Residue replacements in a minibinder against RecX

The target is the regulatory protein RecX from Micrococcales.

Target sequence: MVEPLLDRFEDVGLVDDASYAEMLVRTRHGERGLSRRAIATELRRRGLDDETAAAALGQVDDDSEAEAAHELARARLRRTAGLDRDVRIRRAVGALARKGYSPSLAFEVVQRELDREEGGDGGADGPW

Starting binder sequence: PPLTLRERLLKTPAEAFAEAAEEAPENREVIEENLRELIEGRGGAKEVVDRVVEREERAEAAQ

All structures here are computer models, and every effect on binding is predicted from them rather than measured.

Q: Binder residue E15, in helix 1, only grazes the target's R90. What does E15A do to the starting design?

A: Predicted affinity is about the same, so the starting design remains the current lead. Alanine also just grazes R90, which suggests that the glutamate contributes little in this design.

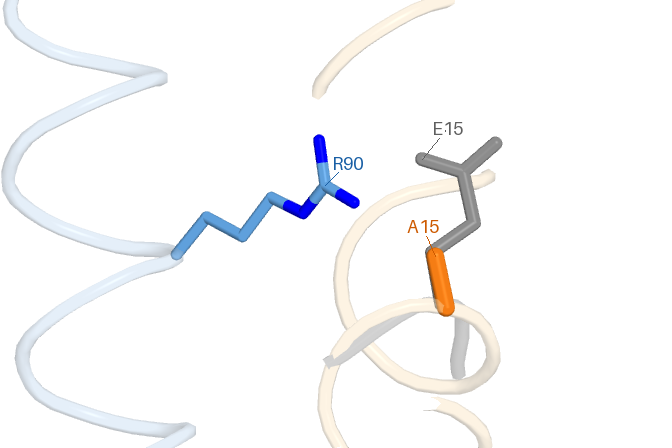
E15A beside target R90, with the old side chain in gray, the new one in orange and the target in blue. In every panel, a dashed line is a polar contact in that particular model; the text counts only contacts that most of the models share.

Q: In helix 2, the binder's E37 forms a salt bridge with target R37 and rests against target P103. How does E37S fare?

A: It is predicted to weaken binding and is dropped. Serine makes no salt bridge and hardly reaches P103, while binder E29 loses contact with target T41. A short, neutral side chain probably cannot replace either the charge or the reach of glutamate.

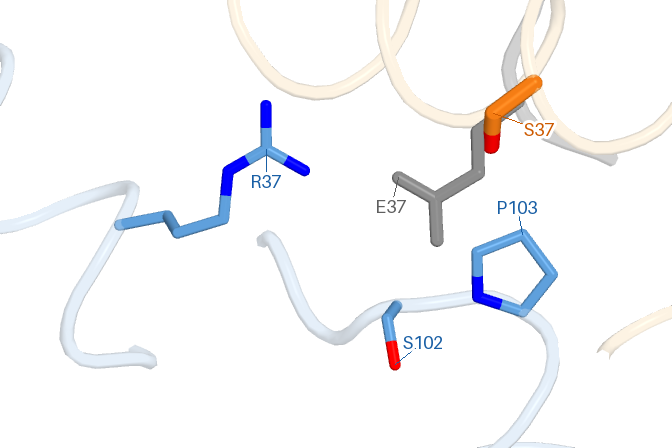
E37S with target R37, S102 and P103.

Q: What if the same glutamate, with its links to target R37 and P103, undergoes the replacement E37W?

A: Predicted binding is essentially unchanged, and the glutamate stays. Tryptophan lies against target R37, which gains a salt bridge from binder E33. Binder E29 loses target T41 and R44, and binder V52 loses target F107. The ring and the substitute bridge may offset these losses.

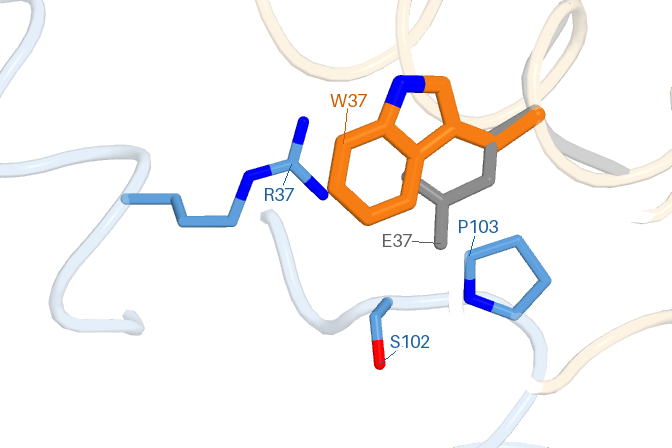
E37W with target R37, S102 and P103.

Q: E15Q removes the charge from the binder glutamate at the fringe of target R90. What follows?

A: The predicted effect is neutral, and the current lead stands. Glutamine stays at that fringe, and binder V52 loses contact with target F107. As with alanine, the charge seems dispensable here.

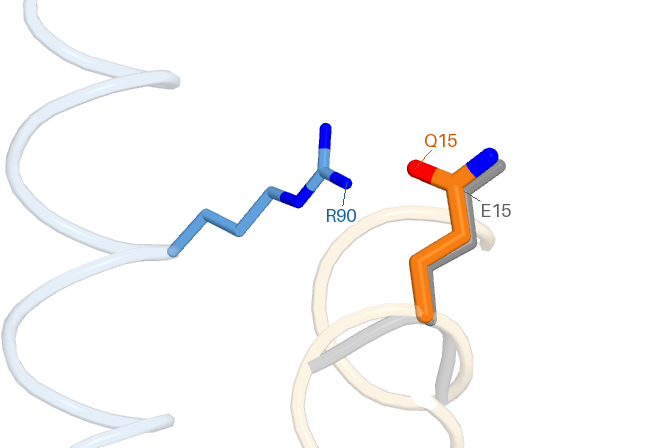
E15Q beside target R90.

Q: The binder's V52, in helix 3, sits against target F107 and Q111. What happens with V52Y?

A: Predicted affinity increases, and this variant becomes the current lead. Tyrosine keeps F107 and trades Q111 for target I89, although binder V49 loses its contact with F107. The larger aromatic side chain probably covers this hydrophobic patch better than valine does.

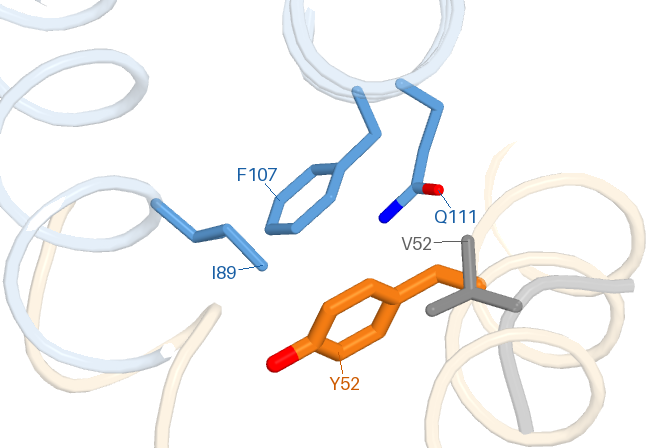
V52Y with target I89, F107 and Q111.

Q: Binder A45, in helix 3, makes only faint contact with target P103 and S104. How does adding A45R compare with the current lead?

A: Predicted binding is much weaker, so alanine stays. The arginine presses against S104, while binder E29 loses target T41 and binder Y52 loses target I89. These distant losses suggest that a long, charged side chain fits poorly here and shifts the binder.

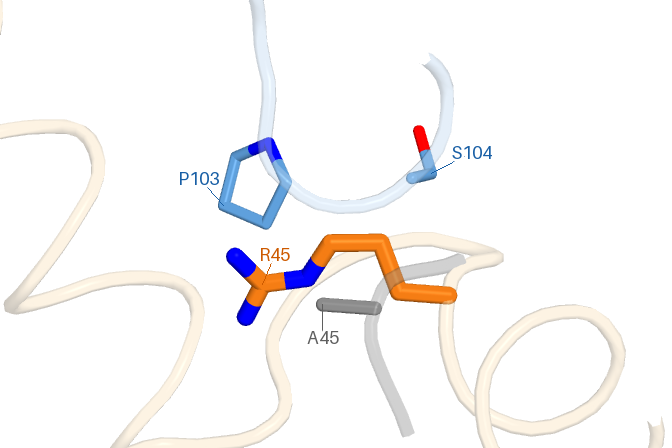
A45R with target P103 and S104.

Q: The binder's R8, in helix 1, scarcely reaches target D86. What is the effect of R8Y?

A: Predicted affinity is lower, and the variant is set aside. Tyrosine meets D86 and binder Y52 gains target Q111, but binder E56 loses packing against target R85. One possible reason is that arginine complements the acidic D86 even at a distance, as a neutral ring cannot.

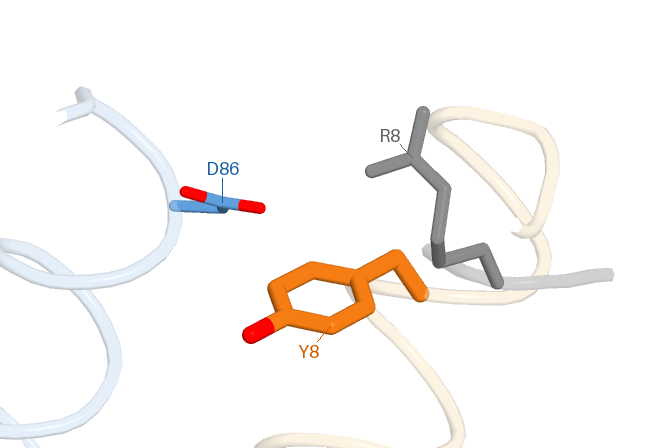
R8Y beside target D86.

Q: In the current lead, T12 of helix 1 lightly brushes target R90. What comes of T12I?

A: Predicted affinity holds about level, and threonine is retained. Isoleucine nestles against target D86, I89 and R90, and binder Y52 gains target Q111. The added contact may bring little because a nonpolar side chain is meeting a partly charged surface.

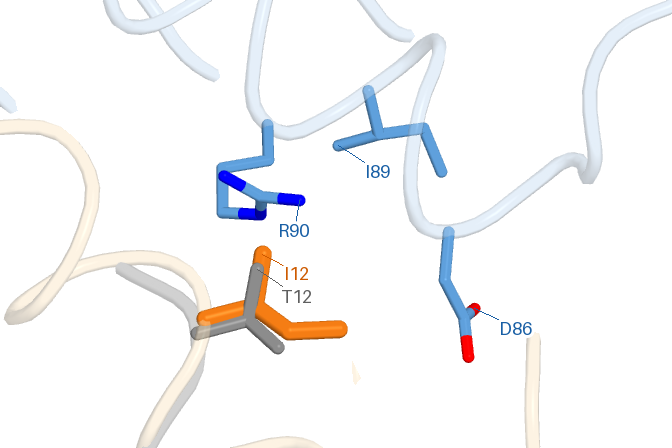
T12I with target D86, I89 and R90.

Q: Binder E19, in helix 1, forms a salt bridge with target R90. What does E19Q do?

A: The predicted effect is negative, so glutamate stays. Glutamine has only marginal contact with R90, although binder E37 gains target P103 and binder Y52 gains target Q111. Since the two side chains are similar in size, the lost charge pairing is the likely cause.

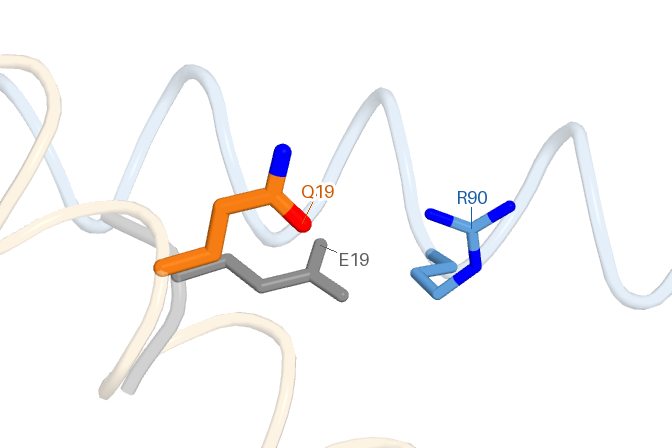
E19Q beside target R90.

Q: The binder's P13, in helix 1, leans on target F107. How does P13I fare?

A: It is predicted to strengthen binding, and the current lead now carries both P13I and V52Y. Isoleucine still meets F107. Binder L9, F17 and A45 gain contacts with target F107, S102 and P103, respectively, while binder V48, Y52 and E56 lose packing against target S104, I89 and R85. Exchanging rigid proline for a larger hydrophobic residue may let helix 1 settle better around F107.

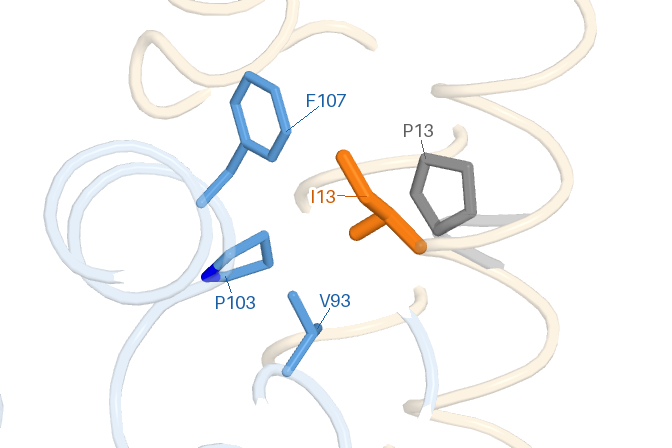
P13I with target V93, P103 and F107.

Q: Binder G44 lies in the loop before helix 3, just within reach of target S104. What happens with G44R?

A: Predicted binding hardly changes, and glycine is kept. The arginine only skims target S104 and E108, so it probably remains largely exposed to solvent. The backbone hydrogen bond from binder G43 to S104 and the salt bridge from binder E56 to target R85 disappear at no evident cost.

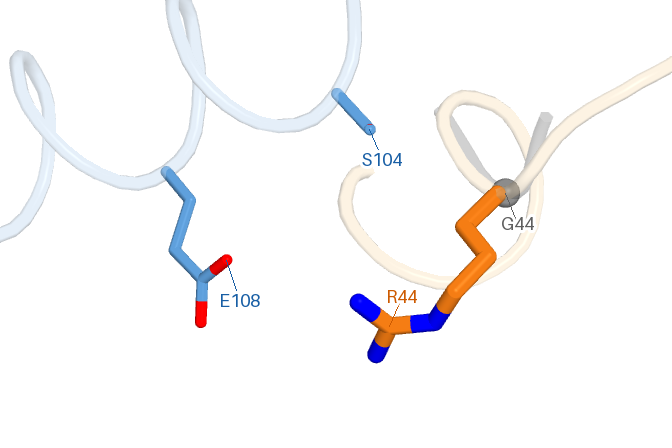
G44R with target S104 and E108.

Q: In helix 3, binder V48 contacts target F107 and E108. What does V48I bring?

A: There is no appreciable change in predicted affinity, so valine remains. Isoleucine keeps both contacts and adds target S104. The extra carbon apparently offers little beyond what valine provides.

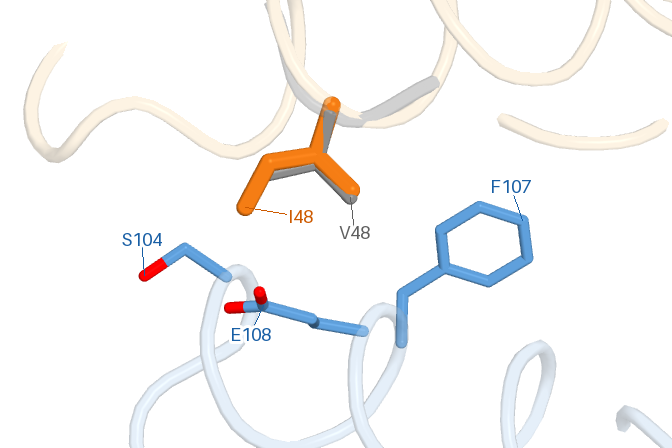
V48I with target S104, F107 and E108.

Q: The binder's E23, in helix 1, makes a salt bridge with target R98. What is the result of E23G?

A: The predicted effect is neutral, leaving the current lead in place. Glycine loses the bridge and has almost no contact with R98. This ion pair may be exposed to water, where charge attraction is screened.

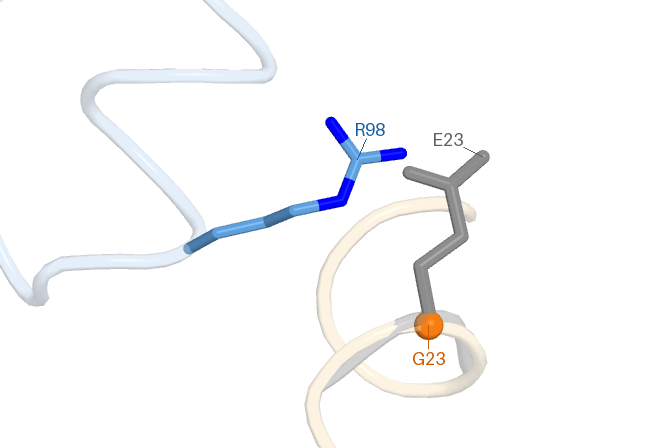
E23G beside target R98.

Q: E23K reverses the charge of that binder partner of target R98. How does this variant compare?

A: Predicted affinity again matches that of the current lead, and the replacement is not adopted. Lysine only grazes R98, perhaps bending away from the like charge, and binder E29 loses target T41. Both variants suggest that this salt bridge is optional.

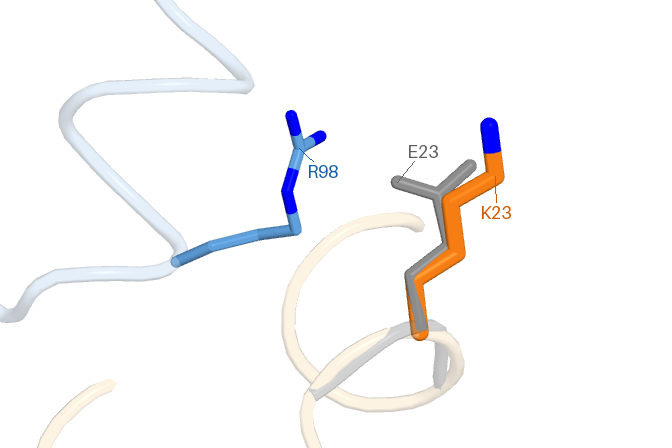
E23K beside target R98.

Q: Binder L38, in helix 2, rests on target P103. What does L38F do?

A: Predicted binding stays much the same, and leucine is retained. Phenylalanine also rests on P103, while binder F17 loses target S102. Either hydrophobic side chain seems able to cover the proline ring.

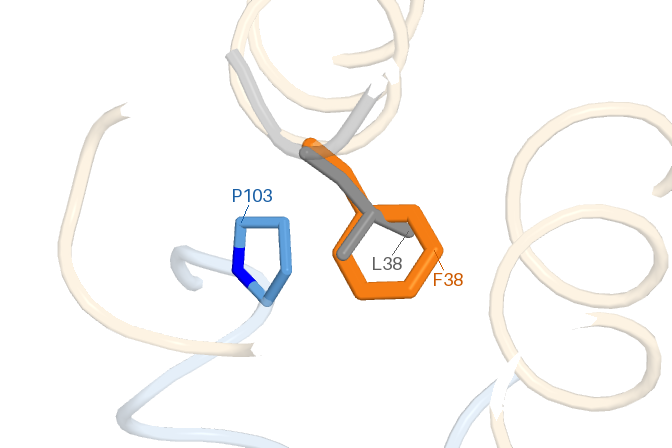
L38F beside target P103.

Q: The binder's A16, in helix 1, is tucked against target V93. What follows from A16D?

A: Predicted affinity decreases sharply, and alanine stays. Aspartate leaves V93 and forms a salt bridge with target R90, while binder E15 loses the bridge it makes to R90 in the current lead. Binder L9 and F17 lose target F107 and S102, binder V48 gains target S104, and binder R55 comes close to the like-charged target R85. Placing a charge at a snug hydrophobic site probably costs far more than the new bridge returns.

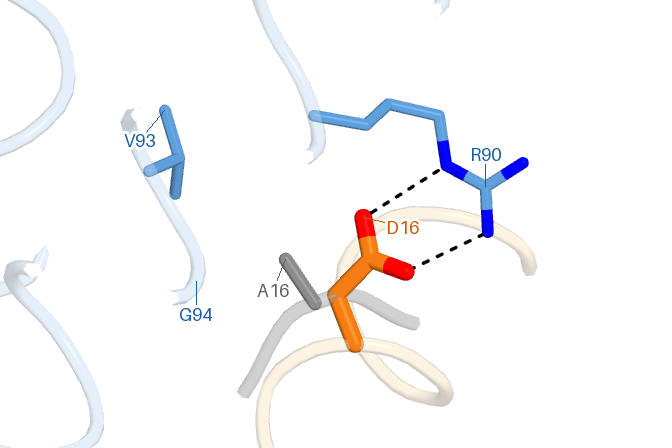
A16D with target R90, V93 and G94.

Q: Binder N34, in helix 2, hydrogen-bonds to target R37 and the backbone of target G100 and Y101, and also touches target P103. How does N34L fare?

A: Predicted affinity is roughly unchanged, so asparagine remains. Leucine gives up the hydrogen bonds but fits against target R37, G100, S102 and P103. Binder E33 gains a salt bridge to target R37, and binder I13 and V48 gain target P103 and S104, while binder E56 loses its bridge to target R85. The new contacts plausibly balance the lost ones.

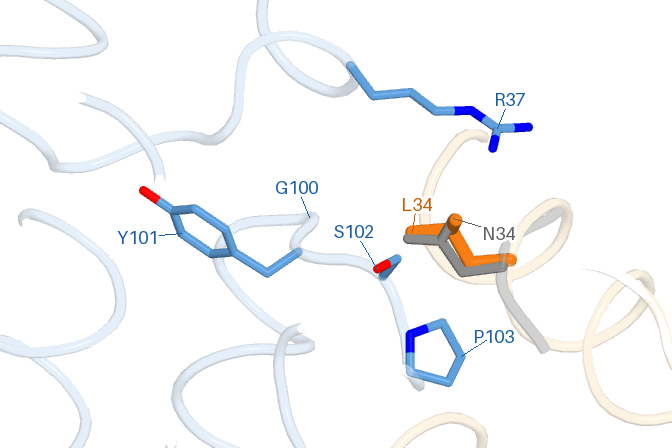
N34L with target R37, G100, Y101, S102 and P103.

Q: V48S puts a small polar residue where the binder's valine meets target F107 and E108. What happens?

A: The predicted effect is negligible, and the current lead is kept. Serine only brushes target S104, F107 and E108, and binder G43 loses its backbone hydrogen bond to S104. Together with V48I, this suggests that little depends on the side chain here.

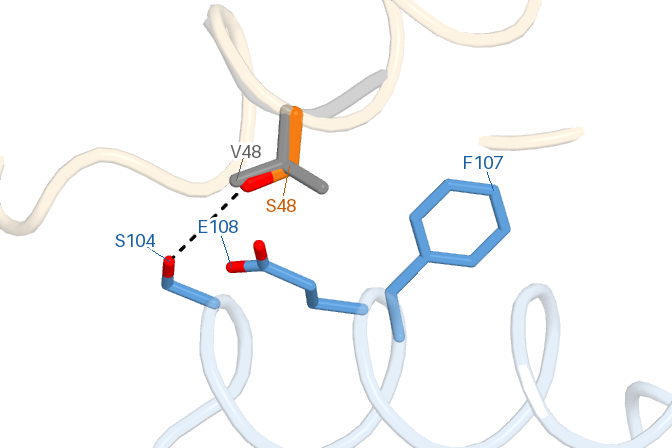
V48S with target S104, F107 and E108.

The best design overall carries P13I and V52Y. Its predicted binding is much stronger than that of the starting design, and its interface is modelled with confidence.

Final binder sequence: PPLTLRERLLKTIAEAFAEAAEEAPENREVIEENLRELIEGRGGAKEVVDRYVEREERAEAAQ

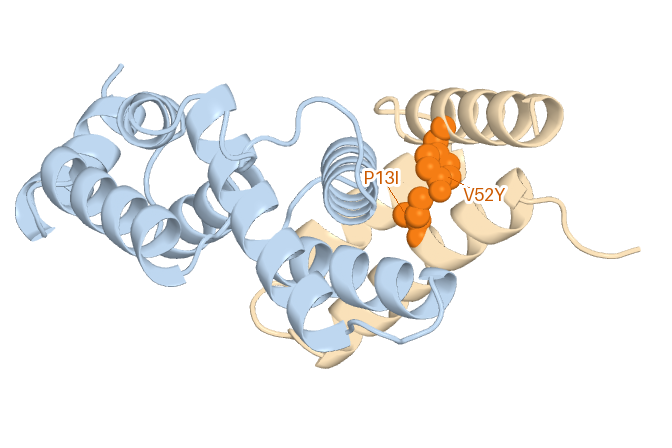
The final complex, with the target in pale blue, the binder in pale orange and the side chains introduced by P13I and V52Y as orange spheres.

The predictions favor a binder that surrounds target F107 with hydrophobic and aromatic side chains, particularly isoleucine at binder position 13 and tyrosine at 52. In the final model, that tyrosine also touches target Q111 and hydrogen-bonds to target R85, but no longer rests against target I89. Binder F17, A20 and I31 extend the nonpolar face around target A97, although no variant tests them.

Charge is favored at particular binder positions. Glutamate suits position 19, near target R90, although that salt bridge is absent from the final model. Arginine is preferred to tyrosine at 8, near target D86. Position 37 does better with glutamate or tryptophan against target R37 than with serine. Binder positions 12, 15, 23, 34, 38, 44 and 48 tolerate the replacements tried, without predicted gain.

Above all, the predictions favor keeping the small alanines at binder positions 16 and 45. The replacements to avoid are an acid facing target V93 and a bulky, charged residue beside target P103 and S104, even though each makes a new contact.